The target is a phage protein from Clostridium botulinum, possibly a single domain of it: MSMNADFQVILKKENDKGEIIDKPLTIVCQSKNPARMVDFHCECIGKNGQMLVGTFVEKAVEENLIVSPKNLIEQINESENVIELYAEIMKEVAEFSDNPKRYRLAKETSKLKDKEQSNK

The starting nanobody, numbered sequentially along its chain: QVQLVESGGGSVQAGGSLRLSCVASGDISSIYNMGWFRQAPGKEREGVAALSTLLGITYYADSVKGRFTVSLDNAKNTVYLQMNSLKPEDTALYYCAARSGWMFFGGDPGFYDYWGQGTQVTVSA

Predicted complex (target, then binder):
């Protein structure tokens, strides 16, 4: 059984005037089989025990852990904040993969808090 | 809901050794990742050594490889940092940290949820 969640990142793009503008992008991820997720994680760990951030994100797109947008890698590589985006996306997808149900609950709680604050 | 208490810091001359301890307590049933971080004045907090108790994976910063060893006593819920061949550059405030969840992120402080108060290590020339 797969479970989906979404989150937003902000692409920093340069307009025709050389100004940096914000472009929101919604990323959708889908839970993987737990055994495959353990192996997936281990394939993204370097010899020194460090997470290989680029490998994680690119494999996540390739293996449908990230299911939308399909051209995610192209979009983030065209942005002014490429490195920050890789790190942010890896963090969100990894937190989702740790516990998809808890991740979805935390995101719903955060949306409710933001709505309450903005309605004032 | 998770408490981490460090001990074992102090002053030592270059070439000396220290052993830091970190006792975890509270709701620790989902804690698989623990590690040591440090922050020197004017510098960002950096990962020193970390381990995954579930996956058996360890991380060491390049600057401490061969000199520092992270280890765990499961019975005491205690993680240790054995620091040998200490250098003045190792002078810093050392923190114990833990992550809720099974995935291991090495020495990236942004992925650790719980932090101790820190213990000072000072290495004189």
């Amino acid at each position: 059984m797969s479970m989906n969640a979404d989150f937003q990142v902000i692409l920093k793009k340069e307009n025709d005037k050389g100004e940096i503008i914000d472009k929101p992008l919604t990323i959708v991820c889908q839970s993987k089989n737990p055994a495959r997720m353990v192996d997936f994680h281990c394939e993204c760990i370097g010899k020194n025990g460090q997470m290989l951030v680029g490998t994680f994100v690119e494999k996540a797109v390739e293996e449908n852990l990230i299911v939308s947008p399909k051209n995610l890698i192209e979009q983030i590589n065209e942005s002014e904040n490429v490195i920050e985006l890789y790190a942010e996306i890896m963090k969100e997808v990894a937190e989702f993969s740790d516990n998809p149900k808890r991740y979805r609950l935390a995101k719903e709680t955060s949306k409710l808090k933001d709505k309450e604050q903005s309605n004032k | 809901q998770v408490q981490l208490v460090e001990s074992g810091g102090g002053s030592v001359q270059a070439g000396g050794s220290l052993r830091l301890s970190c006792v975890a307590s509270g709701d620790i049933s989902s804690i698989y990742n623990m590690g040591w971080f440090r922050q020197a004045p004017g510098k960002e907090r950096e990962g020193v050594a970390a381990l995954s108790t579930l996956l058996g994976i360890t991380y060491y910063a390049d600057s401490v490889k061969g000199r520092f060893t992270v280890s765990l006593d499961n019975a005491k819920n205690t993680v240790y940092l054995q620091m040998n061949s200490l250098k003045p550059e190792d002078t810093a405030l050392y923190y114990c940290a833990a992550r809720s969840g099974w995935m291991f992120f090495g020495g990236d402080p942004g992925f650790y949820d719980y932090w101790g108060q820190g213990t000072q290590v000072t290495v004189s020339a």

All structures and binding effects here are computed, not measured, and would need confirming by experiment.

## Round 1: M103F

The binder's Met103, in CDR3, rests against target His41, Phe56, Ala94 and Asp98, and its backbone hydrogen-bonds to Asp98. Given M103F, the model expects diminished binding. The ring keeps those partners and adds Met37, Met51 and Ser97, so the contacts do not explain the loss. The starting design remains the incumbent.

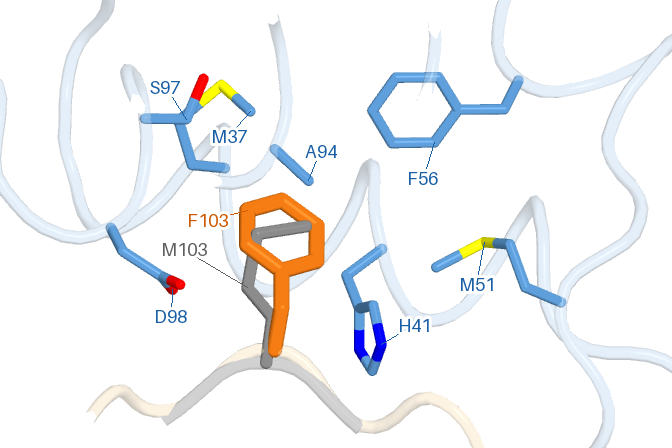
M103F amid target His41, Met51, Phe56 and Asp98, with the old side chain gray, the new one orange and target residues blue. These views use one predicted model apiece and draw its polar contacts as dashes; the discussion ignores those that don't recur across predictions.

## Round 2: D108F

Asp108 of CDR3 has no steady contact with the target. D108F leaves predicted affinity about as it is. Phe108 meets target Gln50, Met51 and Val53, and the backbone of binder Gly107 bonds to Gln50. However, binder Lys65 loses its hydrogen bond to Asn48 and binder Phe104 leaves Gly49, which may cancel the gain. The replacement is not kept.

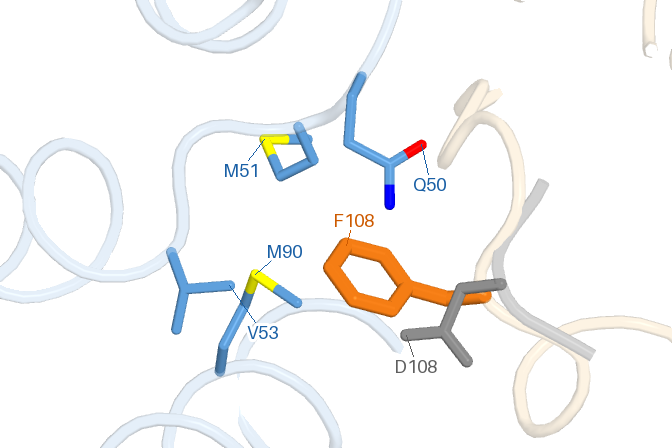
D108F beside target Gln50, Met51, Val53 and Met90.

## Round 3: S100L

Ser100 in CDR3 only grazes target Asp98 and Arg102. On this prediction, S100L makes binding essentially no different. Leucine lies against Arg102, but a greasy contact with a flexible, charged side chain is probably worth little. Serine stays.

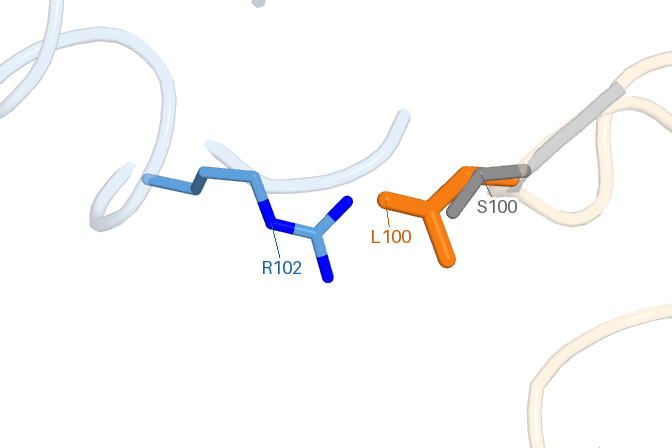
S100L next to target Arg102.

## Round 4: M103R

This round returns to the binder's Met103, set among target His41, Phe56, Ala94 and Asp98. For M103R, computed binding is far lower. The model cannot place the variant with confidence. A likely reason is the cost of burying a charge in a largely nonpolar pocket, even with Asp98 nearby. The incumbent stands.

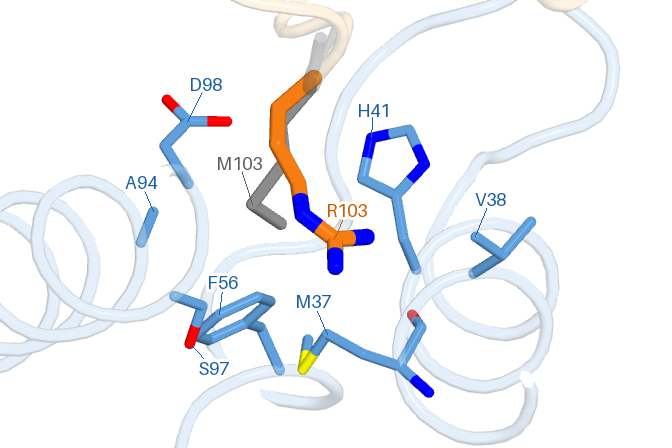
M103R laid onto the earlier design's pose, near target His41, Phe56, Ala94 and Asp98.

## Round 5: F105M

Phe105 of CDR3 sits against target Met51, Met90 and Ala94. Given F105M, the model expects improved binding. Methionine touches the same residues, and binder Trp102 gains a hydrogen bond to the backbone of Ser97. Binder Met103 loses its packing with Asp98, and Gly110 its bond to Lys91. A flexible nonpolar chain may fit this patch more easily than a rigid ring. This variant becomes the incumbent.

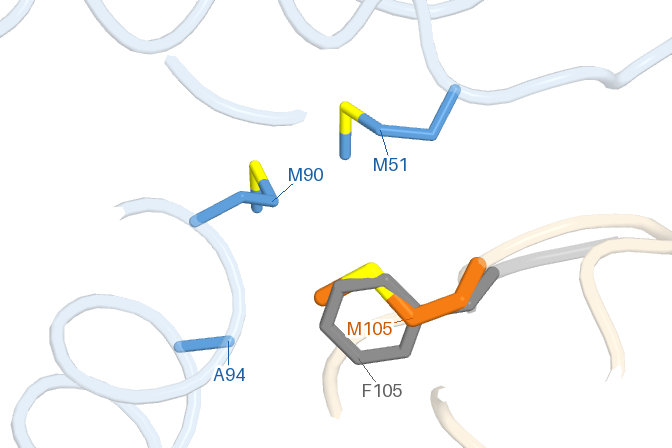
F105M against target Met51, Met90 and Ala94.

## Round 6: D108F

The binder's Asp108 still lacks a steady partner, and the replacement from round 2 is now tried alongside Met105. D108F improves predicted affinity for the target. Phe108 again covers target Gln50, Met51 and Val53, and binder Gly107 again bonds to Gln50, this time with no contacts lost elsewhere. The value of the added nonpolar surface seems to depend on the rest of the loop. D108F is carried forward.

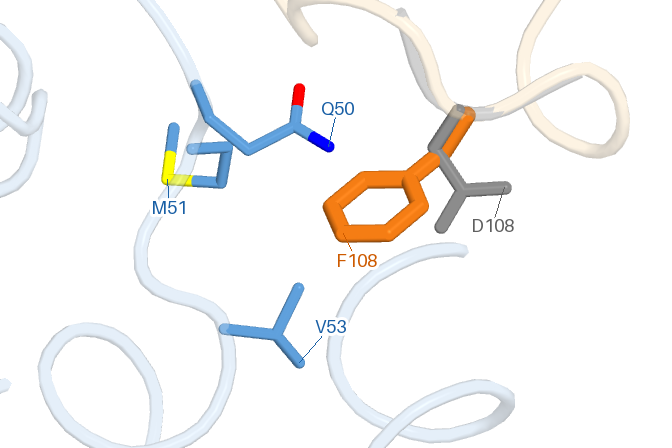
D108F beside target Gln50, Met51 and Val53.

## Round 7: G110E

In the incumbent, the backbone of CDR3 Gly110 is once more hydrogen-bonded to target Lys91. On this prediction, G110E makes binding weaker. The backbone bond disappears, and the glutamate only brushes the lysine, forming no salt bridge. It apparently offers nothing to repay the loss, and glycine is retained.

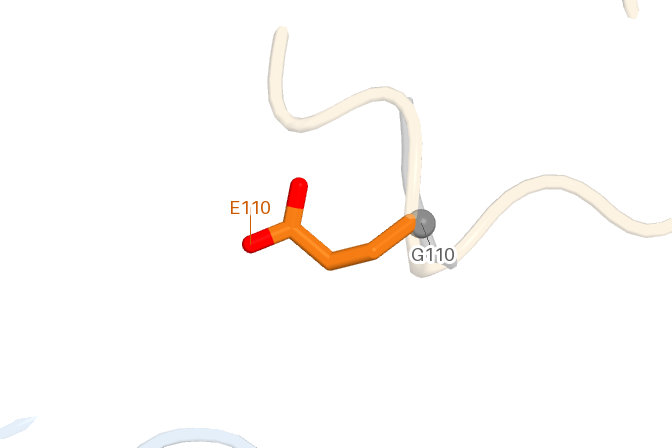
G110E, with no target residue close enough to be drawn.

## Round 8: M105Q+G106N

In CDR3, Met105 contacts target Met51, Met90 and Ala94, while Gly106 skims Gly49 and Gln50. For M105Q+G106N, modelled binding is much lower. No reliable bound arrangement emerges. Glutamine may be too polar for the methionine-rich patch, or asparagine may crowd a turn that needs glycine, but the effects cannot be separated. Neither replacement is kept.

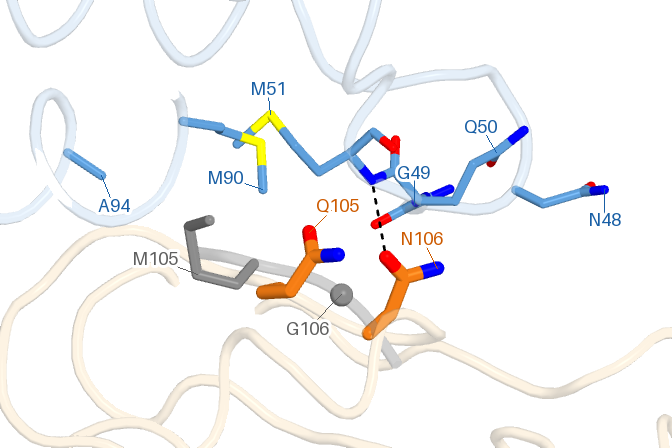
M105Q+G106N near target Gly49, Gln50, Met51, Met90 and Ala94.

## Round 9: F104L

Phe104 in CDR3 hydrogen-bonds through its backbone to target His41. Given F104L, the model expects sharply diminished binding. That bond survives, and binder Asp62 and Lys65 gain bonds to Asn48. Packing is lost, though, between binder Ile57 and Ile45, Tyr59 and Asn48, and Met105 and Ala94. The aromatic ring may help seat CDR2 and CDR3 together against the target, in a way leucine cannot. The incumbent is unchanged.

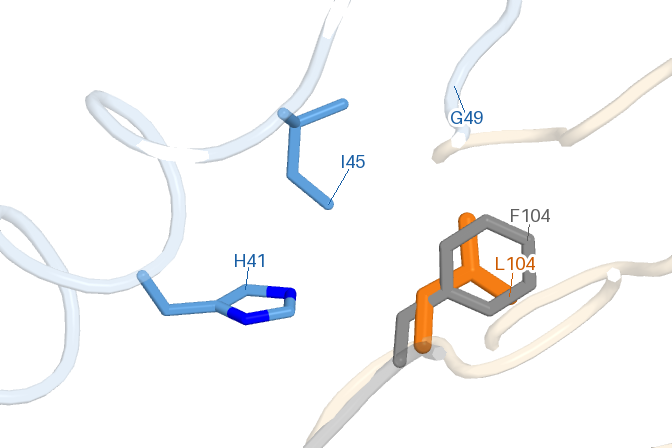
F104L near target His41, Ile45 and Gly49.

## Round 10: M103F+G110W

The binder's Met103 now touches target Met37, His41, Phe56 and Ala94, with its backbone bonded to Asp98; Gly110 bonds to Lys91. M103F+G110W improves predicted affinity, and the pair is carried forward.

Phe103 keeps the backbone bond and nestles among His41, Met51, Phe56, Met90, Ala94 and Ser97. Trp110 lies over Met90 and Lys91, taking over from binder Phe111. Binder Met105 leaves Ala94 but gains a backbone-to-backbone bond with Met51. Fuller coverage of the nonpolar surface may explain the gain. Neither replacement can be credited alone, since M103F was unfavorable in the starting design and G110W is not tried separately.

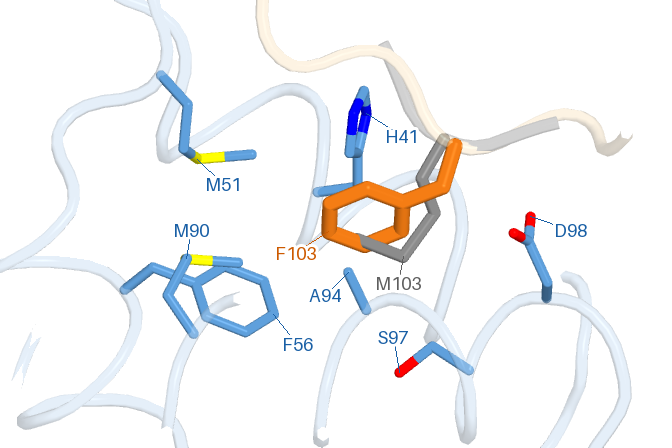
M103F among target His41, Met51, Phe56, Met90 and Ala94.

## Round 11: F103V

The binder's Phe103 spans the pocket from target His41 to Met51, Phe56 and Met90. On this prediction, F103V makes binding weaker. Valine reaches only His41, Ser97 and Asp98, and binder Phe104 loses its bond to His41. Binder Met105 and Phe108 pick up contacts, but these seem not to make up for an underfilled pocket. Phe103 stays.

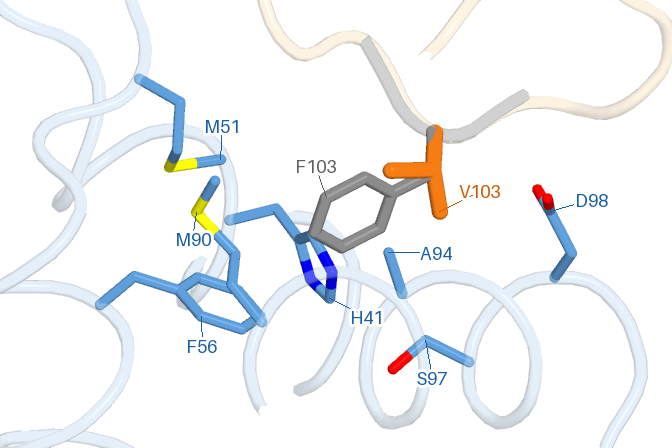
F103V with target His41, Met51, Phe56, Ser97 and Asp98.

## Round 12: F104Y

The only steady contact of the binder's Phe104 is its backbone bond to target His41. For F104Y, computed binding is higher. Tyrosine keeps that bond, settles against His41, Ile45 and Gly49, and hydrogen-bonds to the Gly49 backbone. It preserves the ring that leucine lacked, and its hydroxyl plausibly anchors that ring to the target's loop. This variant is the new incumbent.

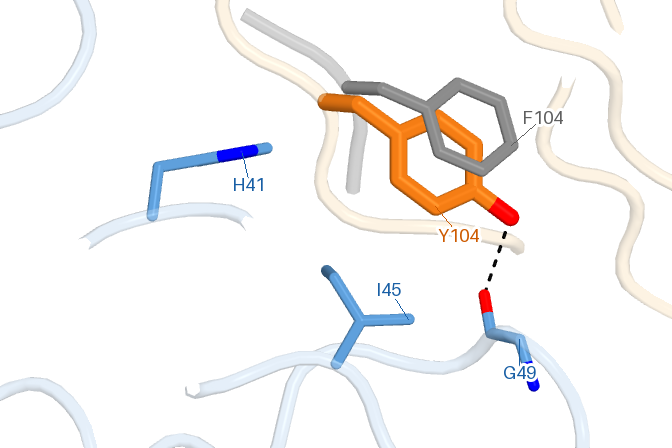
F104Y beside target His41, Ile45 and Gly49.

## Round 13: W102L

Trp102 of CDR3 lies across target Met37, Val38, His41, Ser97 and Asp98, hydrogen-bonding to the Ser97 backbone and, through its own backbone, to Asp98. Given W102L, the model expects greatly diminished binding. Leucine retains only the bond to Asp98. Binder Phe103 shifts from Met51 and Met90 toward Met37, and Met105 loses its bond with Met51. The broad indole appears both to grip the target and to position its neighbors. Tryptophan is retained.

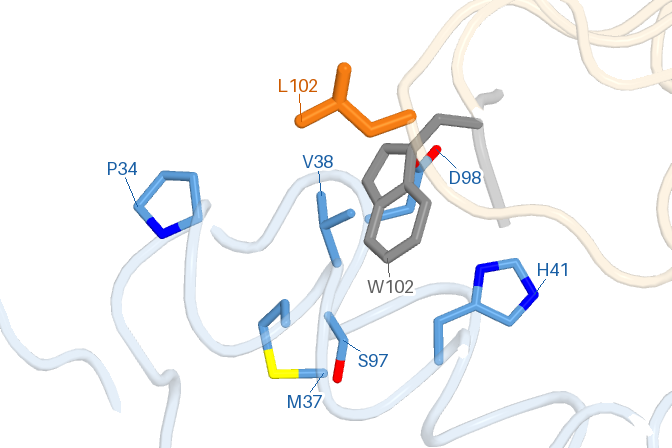
W102L near target Met37, Val38, His41, Ser97 and Asp98.

## Round 14: F103S

The binder's Phe103 again starts out enclosed by target residues including His41, Met51, Phe56 and Met90. F103S severely weakens predicted affinity. Serine adds a hydrogen bond to Asp98 but packs only against Ala94, while binder Tyr104 loses its bond to His41 and Ile57 leaves Ile45. As with valine, the pocket is probably left too empty, and a polar bond is a poor substitute. The incumbent holds.

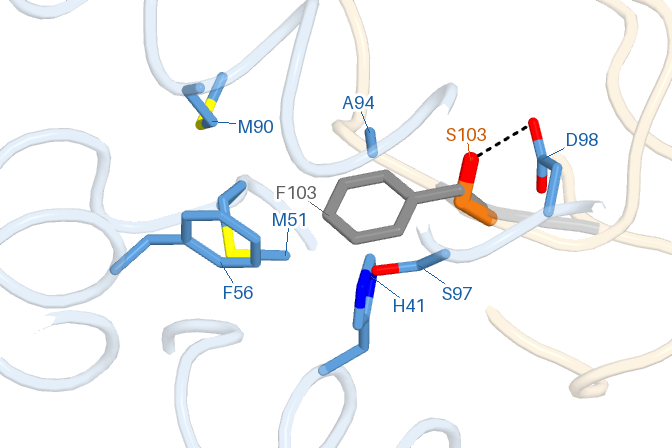
F103S with target His41, Phe56, Met90, Ala94 and Asp98.

## Round 15: L55R+S100E

Leu55 in CDR2 lightly touches target Val38, His41 and Cys42, and Ser100 in CDR3 grazes Asp98. On this prediction, L55R+S100E makes binding far weaker. Arg55 hydrogen-bonds to His41 and Glu100 forms a salt bridge with target Arg102, so the contacts alone do not explain the drop. Stripping water from the new charges may cost more than they earn, though neither replacement can be singled out. Both are discarded.

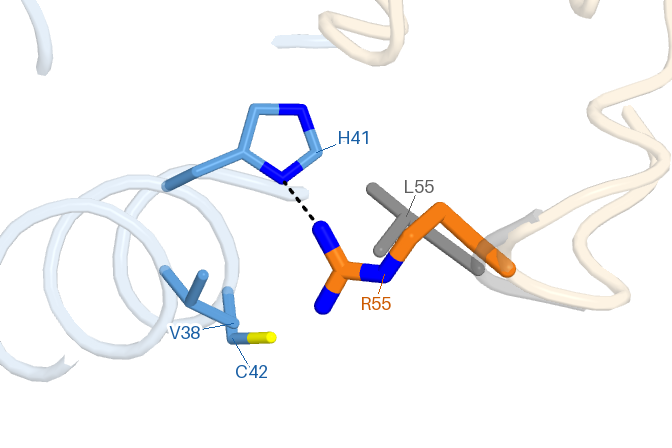
L55R near target Val38, His41 and Cys42.

## The resulting design

The best design overall is the one from round 12, carrying M103F+F104Y+F105M+D108F+G110W. Its interface is modelled with confidence, and it is predicted to bind far better than the starting nanobody.

Its sequence: QVQLVESGGGSVQAGGSLRLSCVASGDISSIYNMGWFRQAPGKEREGVAALSTLLGITYYADSVKGRFTVSLDNAKNTVYLQMNSLKPEDTALYYCAARSGWFYMGGFPWFYDYWGQGTQVTVSA

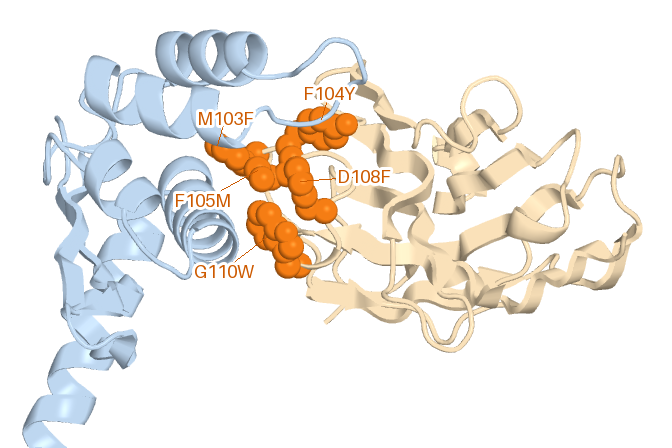
The whole final complex, with the target pale blue, the binder pale orange and side chains that differ from the start as orange spheres.

The predictions favor a CDR3 that lays large, mostly aromatic side chains across the target's helices and neighboring loop. The core is tryptophan at binder position 102, over target Met37, Val38 and His41; a bulky nonpolar residue at 103, in the Phe56 pocket; and an aromatic ring at 104, preferably tyrosine, reaching Gly49. Methionine at 105 suits target Met51 and Met90. Phe108 extends the interface to Val53, and Trp110 to Ala87, Met90 and Lys91, although Phe108 helps only once Met105 is present, and Phe103 and Trp110 are supported only as a pair.

Around this core, the favored design has backbone hydrogen bonds to target His41, Gln50, Met51 and Asp98, a salt bridge from binder Arg99 to Asp98, and CDR2 residues Ile57 and Tyr59 resting on the loop from Ile45 to Gln50. The predictions argue against shrinking positions 102 to 104, putting a charged or small polar residue at 103, making 105 and 106 polar together, and adding charges at the rim merely because an opposite charge lies nearby.